Side-chain choices in a minibinder against a Phenylobacterium DUF2188 protein

The starting design is a 75-residue helical minibinder that lies across the strands and neighboring loops of its target, a DUF2188 domain-containing protein from Phenylobacterium. All structures and binding outcomes here are predictions from modeled complexes, not measurements.

Target: MSDSLPTSERSARYQLAFLTDEWEWEADLVAPGPDQARAAARQALLDLVRKEKPALACVTLLEGAVKVGVWDWVQEQAVWTPL

Starting design: VMRGRPGESEAEAARRARALVERILTWPRFRRVFRRQGTNEGTKRAYRLYLRHFALEPSDEEADRTAREIRRALA

Folding the sequences together gives this model.
């Protein structure tokens, strides 16, 4: 929950850590819960691959300081590795 | 030495790292990324960055050994 929302499900904060063969960067992600955050991270990877066509791409989902898992682009498939 | 997540044994972390090295050595896009590094130091850096996303941290000696292995296999 955020201060503008009374329930904690609307304030869940995640981060996405991106890696390509060219760049690293991070972005914030707000999602109702872990399943939705994982799905959003997958879509972010697919969008990245479609737009930039990198040789290597992965997106790590973080909740606070904890790495929840990684979406990796392997042989034209998004592959999830829980951490 | 391979360090993983809190509570993960070195053996477990090493097994996960091996799987990623296998990916590097067998998957065309991964092979391309690592082949183009040109130097052992570049290979070592790329390896560390990739592993970091999987919560894996090799010692300098282990990273150096693995980078040499990658370069030999991809030469």
């Amino acid at each position: 929950m955020s201060d503008s929302l009374p329930t904690s499900e609307r304030s869940a904060r995640y981060q996405l850590a991106f890696l390509t063969d060219e760049w690293e960067w991070e972005a914030d992600l707000v999602a109702p819960g872990p399943d939705q955050a994982r799905a959003a991270a997958r879509q972010a990877l697919l969008d990245l691959v479609r737009k930039e066509k990198p040789a290597l791409a992965c997106v790590t989902l973080l909740e606070g300081a904890v790495k929840v898992g990684v979406w990796d682009w392997v042989q034209e498939q998004a592959v999830w590795t829980p951490l | 030495v391979m360090r993983g997540r809190p509570g993960e044994s070195e053996a477990e972390a090493a097994r996960r790292a091996r799987a990623l090295v296998e990916r590097i050595l067998t998957w065309p896009r991964f092979r391309r990324v690592f082949r183009r590094q040109g130097t052992n130091e570049g290979t070592k850096r790329a390896y560390r960055l990739y592993l970091r996303h999987f919560a894996l941290e090799p010692s300098d000696e282990e990273a150096d050994r693995t980078a040499r292995e990658i370069r030999r296999a991809l030469a």

The binder's third helix sets Tyr50, His53 and Phe54 against the target's strands. Its second helix meets the target's loops around Asp21 and Leu56, while its first helix and the following loop reach target Val74.

1. Trp27→Asp with Val33→Ala gives a better predicted binder than the start. Loop residue 27 trades packing against target Val74 and Gln75 for a hydrogen bond to the Gln75 backbone. In helix 2, alanine lets go of target Asp21 but keeps Ala55 and Leu56. Binder Phe34 now reaches target Leu56, and binder Tyr50 reaches Cys58, perhaps because smaller side chains allow a closer fit. Neither mutation can be credited alone, and both carry forward.

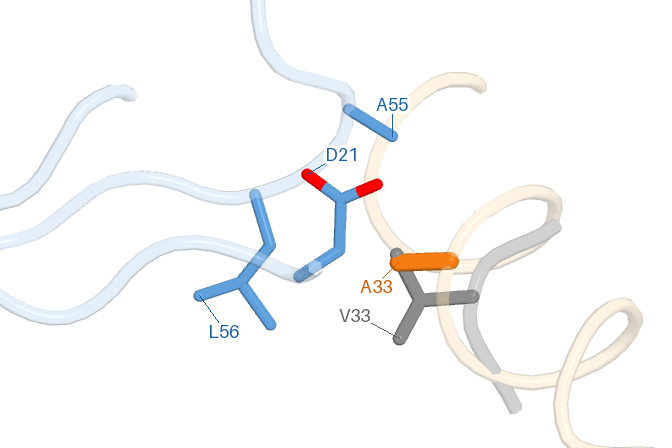
Val33→Ala, with the old side chain gray, the new one orange, and target Asp21, Ala55 and Leu56 blue. These views use one predicted model apiece and draw its polar contacts as dashes; a bond that most other predictions lack is treated as absent in the text.

2. With Leu49→Lys, the design is predicted to bind far better. This helix 3 leucine only grazes target Leu19 and Glu24, whereas lysine lies against Glu24 and forms a salt bridge with it. A long, positive side chain appears to suit this acidic neighbor, and Lys49 joins the running best.

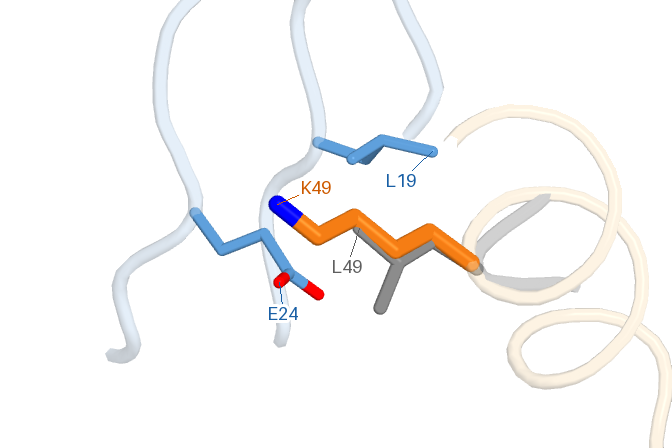
Leu49→Lys beside target Leu19 and Glu24.

3. Computed affinity after Phe30→Val and His53→Asn turns out far lower. Phe30 in helix 2 ordinarily covers target Leu56 and Val74, while His53 rests on target Ala17, Leu19 and Cys58 and hydrogen bonds to Thr60. The variant has no reliable placement. Both replacements are smaller and may leave gaps, but their effects cannot be separated.

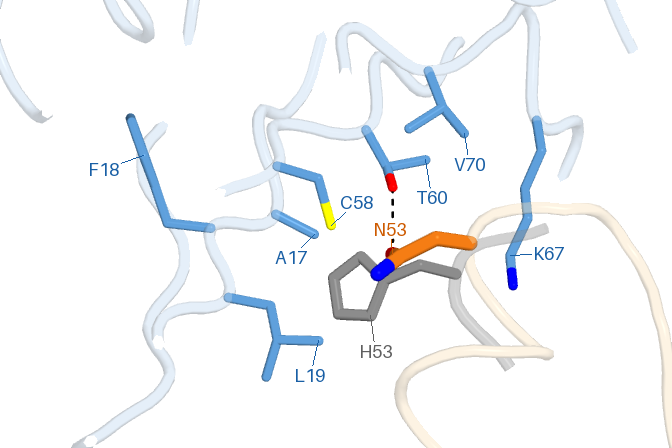
His53→Asn among target Ala17, Leu19, Cys58 and Thr60.

4. Lys49→Thr lowers predicted affinity. Threonine touches target Leu19 and Glu24 but, being neutral, cannot keep the salt bridge. This suggests that charge matters more here than contact alone.

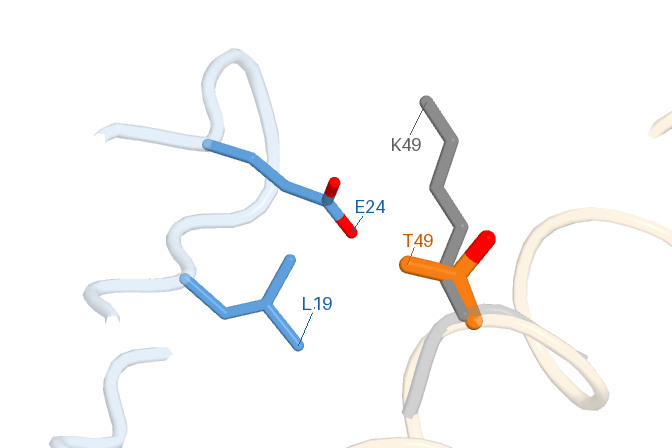
Lys49→Thr beside target Leu19 and Glu24.

5. Our model suggests that Arg23→Tyr greatly hinders recognition of the target. The helix 1 arginine pairs with target Asp72 and leans on Val74, but with tyrosine no convincing complex emerges. The lost charge or a poorly fitting rigid ring could be responsible.

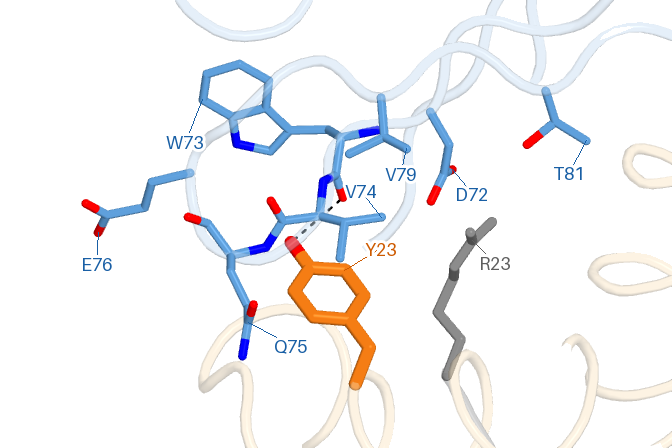
Arg23→Tyr near target Asp72 and Val74.

6. Arg29→Gln with Phe34→Lys, both in helix 2, gives a far worse predicted binder than the running best. Glutamine keeps the hydrogen bond to the target's Pro54 backbone, but loses arginine's contact with Ala55 and salt bridge to Glu76. Lys34 gives up target Leu56 and finds no stable partner. Binder residues 30, 33 and 50 also lose packing, so the pair seems to loosen the surrounding interface.

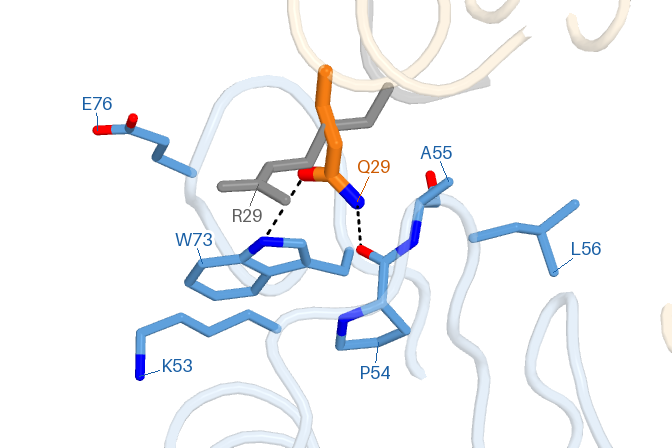
Arg29→Gln near target Pro54, Ala55 and Glu76.

7. With Asp27→Thr and Lys49→Val, the design is expected to bind far worse. The original residues supply a hydrogen bond to target Gln75 and the salt bridge to Glu24, and the variant cannot be placed with confidence. Valine's lack of charge is a plausible cause, though Thr27 may contribute.

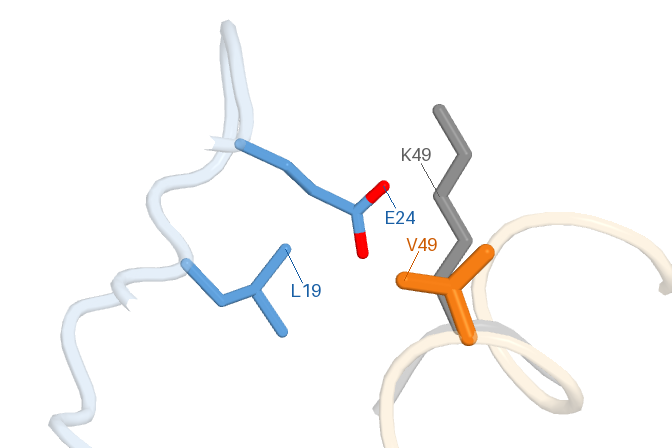
Lys49→Val beside target Leu19 and Glu24.

8. Predicted affinity following Arg23→Val and Phe30→Leu is higher. Val23 keeps target Val74 while giving up the Asp72 salt bridge, and Leu30 keeps target Leu56 while releasing Val74. Binder Asp27 gains packing against Val74 and binder His53 against target Phe18, although Tyr50 loses target Cys58. Compact hydrophobic side chains may let the helices settle better. The bridge is dispensable in this pairing, hinting that Tyr23 suffers from its shape. Both mutations enter the running best.

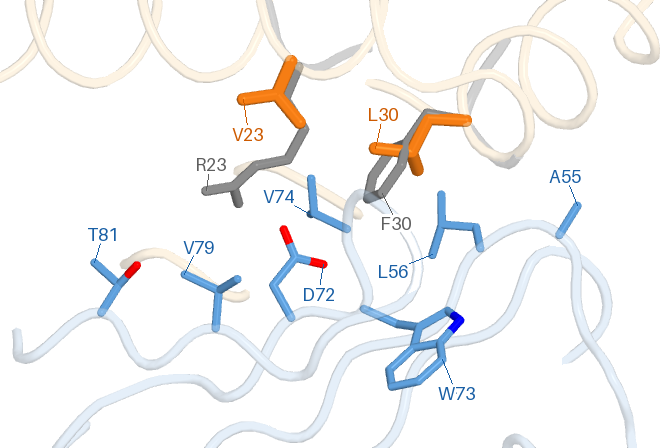
Arg23→Val and Phe30→Leu near target Leu56, Asp72 and Val74.

9. Together, Lys49→Arg and His53→Gln sharply lower computed affinity, leaving no dependable binding arrangement. Arginine could in principle preserve lysine's bridge to target Glu24. Suspicion therefore falls on losing the histidine, which fits against target Ala17, Phe18, Leu19, Cys58 and Thr60, but this design does not isolate it.

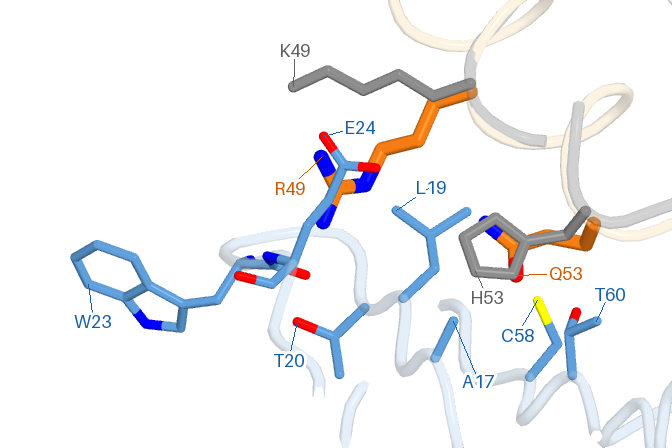
Lys49→Arg and His53→Gln laid onto the earlier design's pose, near target Leu19, Glu24 and Thr60.

10. Modeling suggests that Arg36→Leu with His53→Gln severely impairs recognition. Leucine cannot retain the salt bridge from helix 2 to target Asp21, glutamine again removes the ring beside target Thr60, and the binder's position becomes uncertain. Gln53 recurs in these poor outcomes, although always with a second mutation.

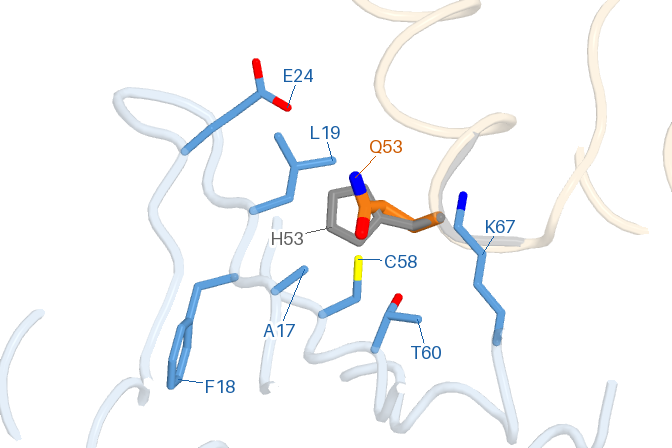
His53→Gln laid onto the earlier design's pose, near target Leu19, Cys58 and Thr60.

11. Phe54→His gives a predicted binder about as good as the running best. Phenylalanine lies against target Val70, Asp72 and Thr81; histidine keeps Val70 and hydrogen bonds to Asp72. Binder Tyr50 and Ala55 pick up target Cys58 and Leu83 respectively, while Lys49 loses its salt bridge. The gains and losses may cancel, and Phe54 stays.

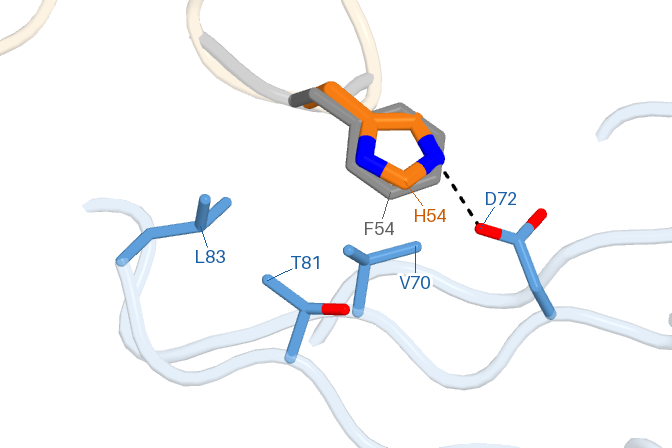
Phe54→His near target Val70, Asp72 and Thr81.

12. With Tyr50→Phe, the design is predicted to bind far worse. Tyrosine contacts target Leu19, Leu56 and Asp72 and hydrogen bonds to that aspartate. Removing only the hydroxyl leaves no credible complex, which suggests that this bond is an anchor. Covering a carboxylate without offering it a partner is generally costly.

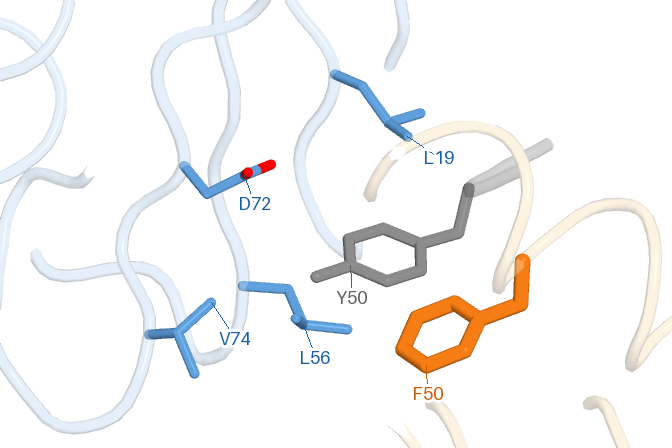
Tyr50→Phe near target Leu19, Leu56 and Asp72.

13. Computed affinity after Phe34→Tyr comes out lower. Phenylalanine rests against target Leu56, which tyrosine merely brushes. Binder Ala33 also loses target Ala55 and Leu56, and Lys49 loses target Leu19. The added hydroxyl may disturb how helix 2 sits on this nonpolar patch.

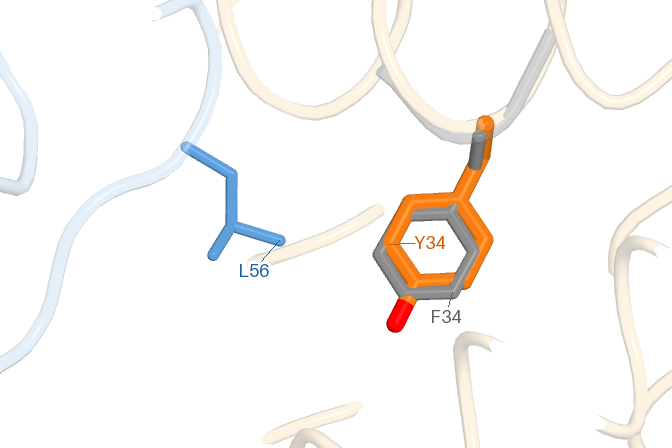
Phe34→Tyr beside target Leu56.

14. Val23→Ala with Phe54→Asp greatly reduces predicted affinity, and no trustworthy placement remains. Alanine offers target Val74 less surface than valine does. Aspartate removes the ring from target Val70 and Thr81 and brings negative charge near Asp72. Lost packing and repulsion may both contribute.

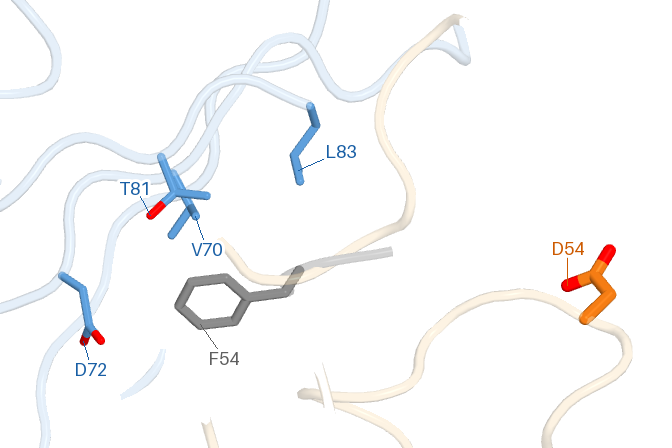
Phe54→Asp laid onto the earlier design's pose, near target Val70, Asp72 and Thr81.

15. Our model indicates that Asp27→Leu with Tyr50→Asp strongly hinders recognition. Leucine's side chain cannot hydrogen bond to the target's Gln75 backbone, and Asp50 replaces the partner of target Asp72 with a like charge. With no well-defined complex, either explanation remains an inference.

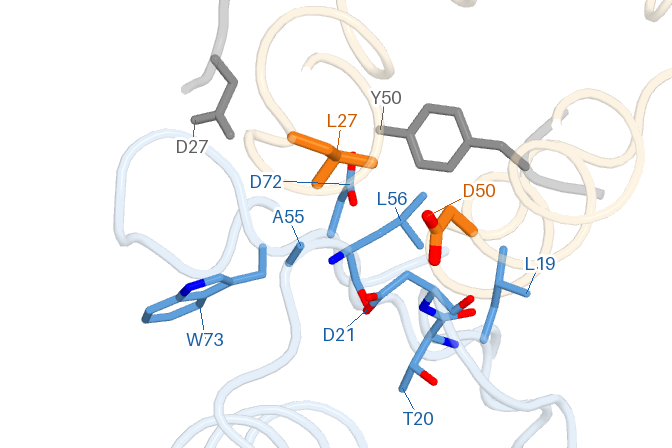
Asp27→Leu and Tyr50→Asp laid onto the earlier design's pose, near target Leu19, Leu56 and Asp72.

16. Arg29→Phe with Ala33→Leu makes a far worse predicted binder, with no clear seat on the target. Phenylalanine cannot reproduce arginine's polar links to target Pro54 and Glu76. Leucine may also crowd target Ala55 and Leu56, where alanine already fits.

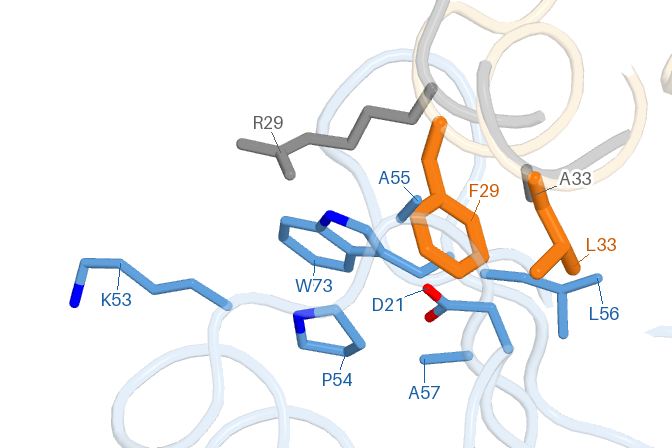
Arg29→Phe and Ala33→Leu laid onto the earlier design's pose, near target Pro54, Ala55 and Leu56.

17. With His53→Tyr, the design is expected to bind far worse. Tyrosine retains target Leu19 and Cys58 but loses Ala17, Phe18 and the hydrogen bonds to Thr60. Binder Ala33 also slips off target Ala55. A ring alone seems insufficient; histidine's size and hydrogen-bonding geometry probably both matter.

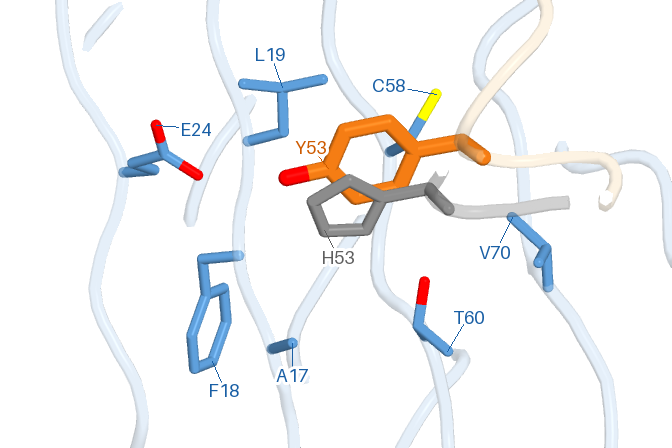
His53→Tyr among target Ala17, Leu19, Cys58 and Thr60.

18. Predicted affinity following Arg52→Glu and Phe54→Tyr is far lower, and the binding geometry is unresolved. Arg52 in helix 3 bonds to target Lys67 through its backbone, which glutamate could also do, so that contact does not explain the result. Glutamate might repel target Glu24, or the new hydroxyl might fit poorly near target Val70 and Thr81.

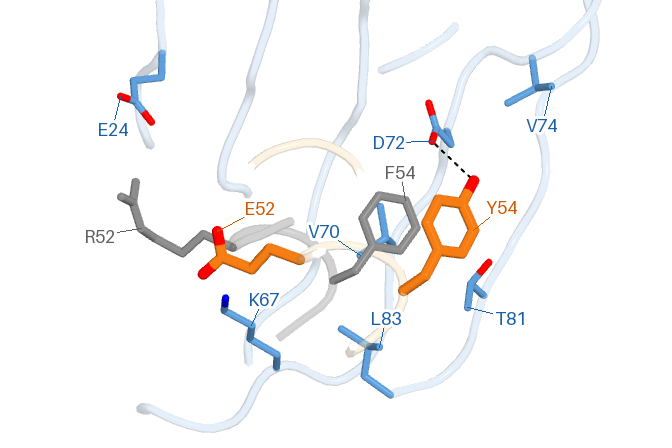
Arg52→Glu and Phe54→Tyr near target Glu24, Lys67, Val70 and Thr81.

Design 8 is the best overall and is predicted to bind far better than the start, with a confidently modeled interface. It carries Arg23→Val, Trp27→Asp, Phe30→Leu, Val33→Ala and Leu49→Lys.

Final design: VMRGRPGESEAEAARRARALVEVILTDPRLRRAFRRQGTNEGTKRAYRKYLRHFALEPSDEEADRTAREIRRALA

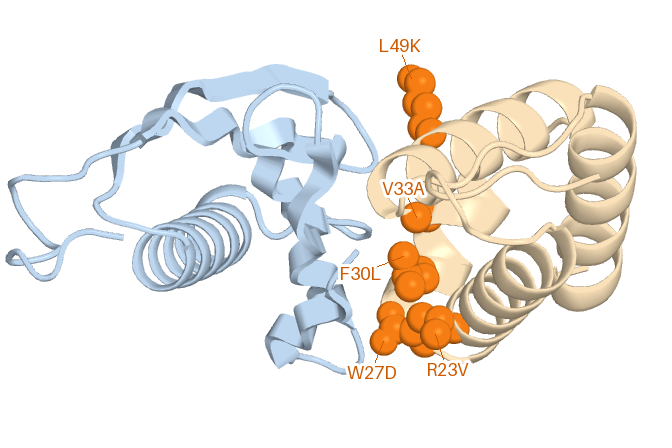
The final complex, with the target pale blue, the binder pale orange, and side chains that differ from the start as orange spheres.

The predictions favor a binder anchored by helix 3: a positive Lys49 beside target Glu24, the Tyr50 hydroxyl on target Asp72, and His53 fitted against target Leu19, Cys58 and Thr60. Binder position 54 accepts phenylalanine or histidine over target Val70.

Around target Leu56 and Val74, they favor Phe34 and compact hydrophobic residues at binder positions 23, 30 and 33, with binder Asp27 and Arg29 making polar links to the target's loops. Apart from Phe34, these preferences rest mainly on paired mutations. The predictions argue against tyrosine at binder positions 23, 34 or 53, removing the charge at 49 or the hydroxyl at 50, and, less certainly, placing acidic side chains next to target Asp72.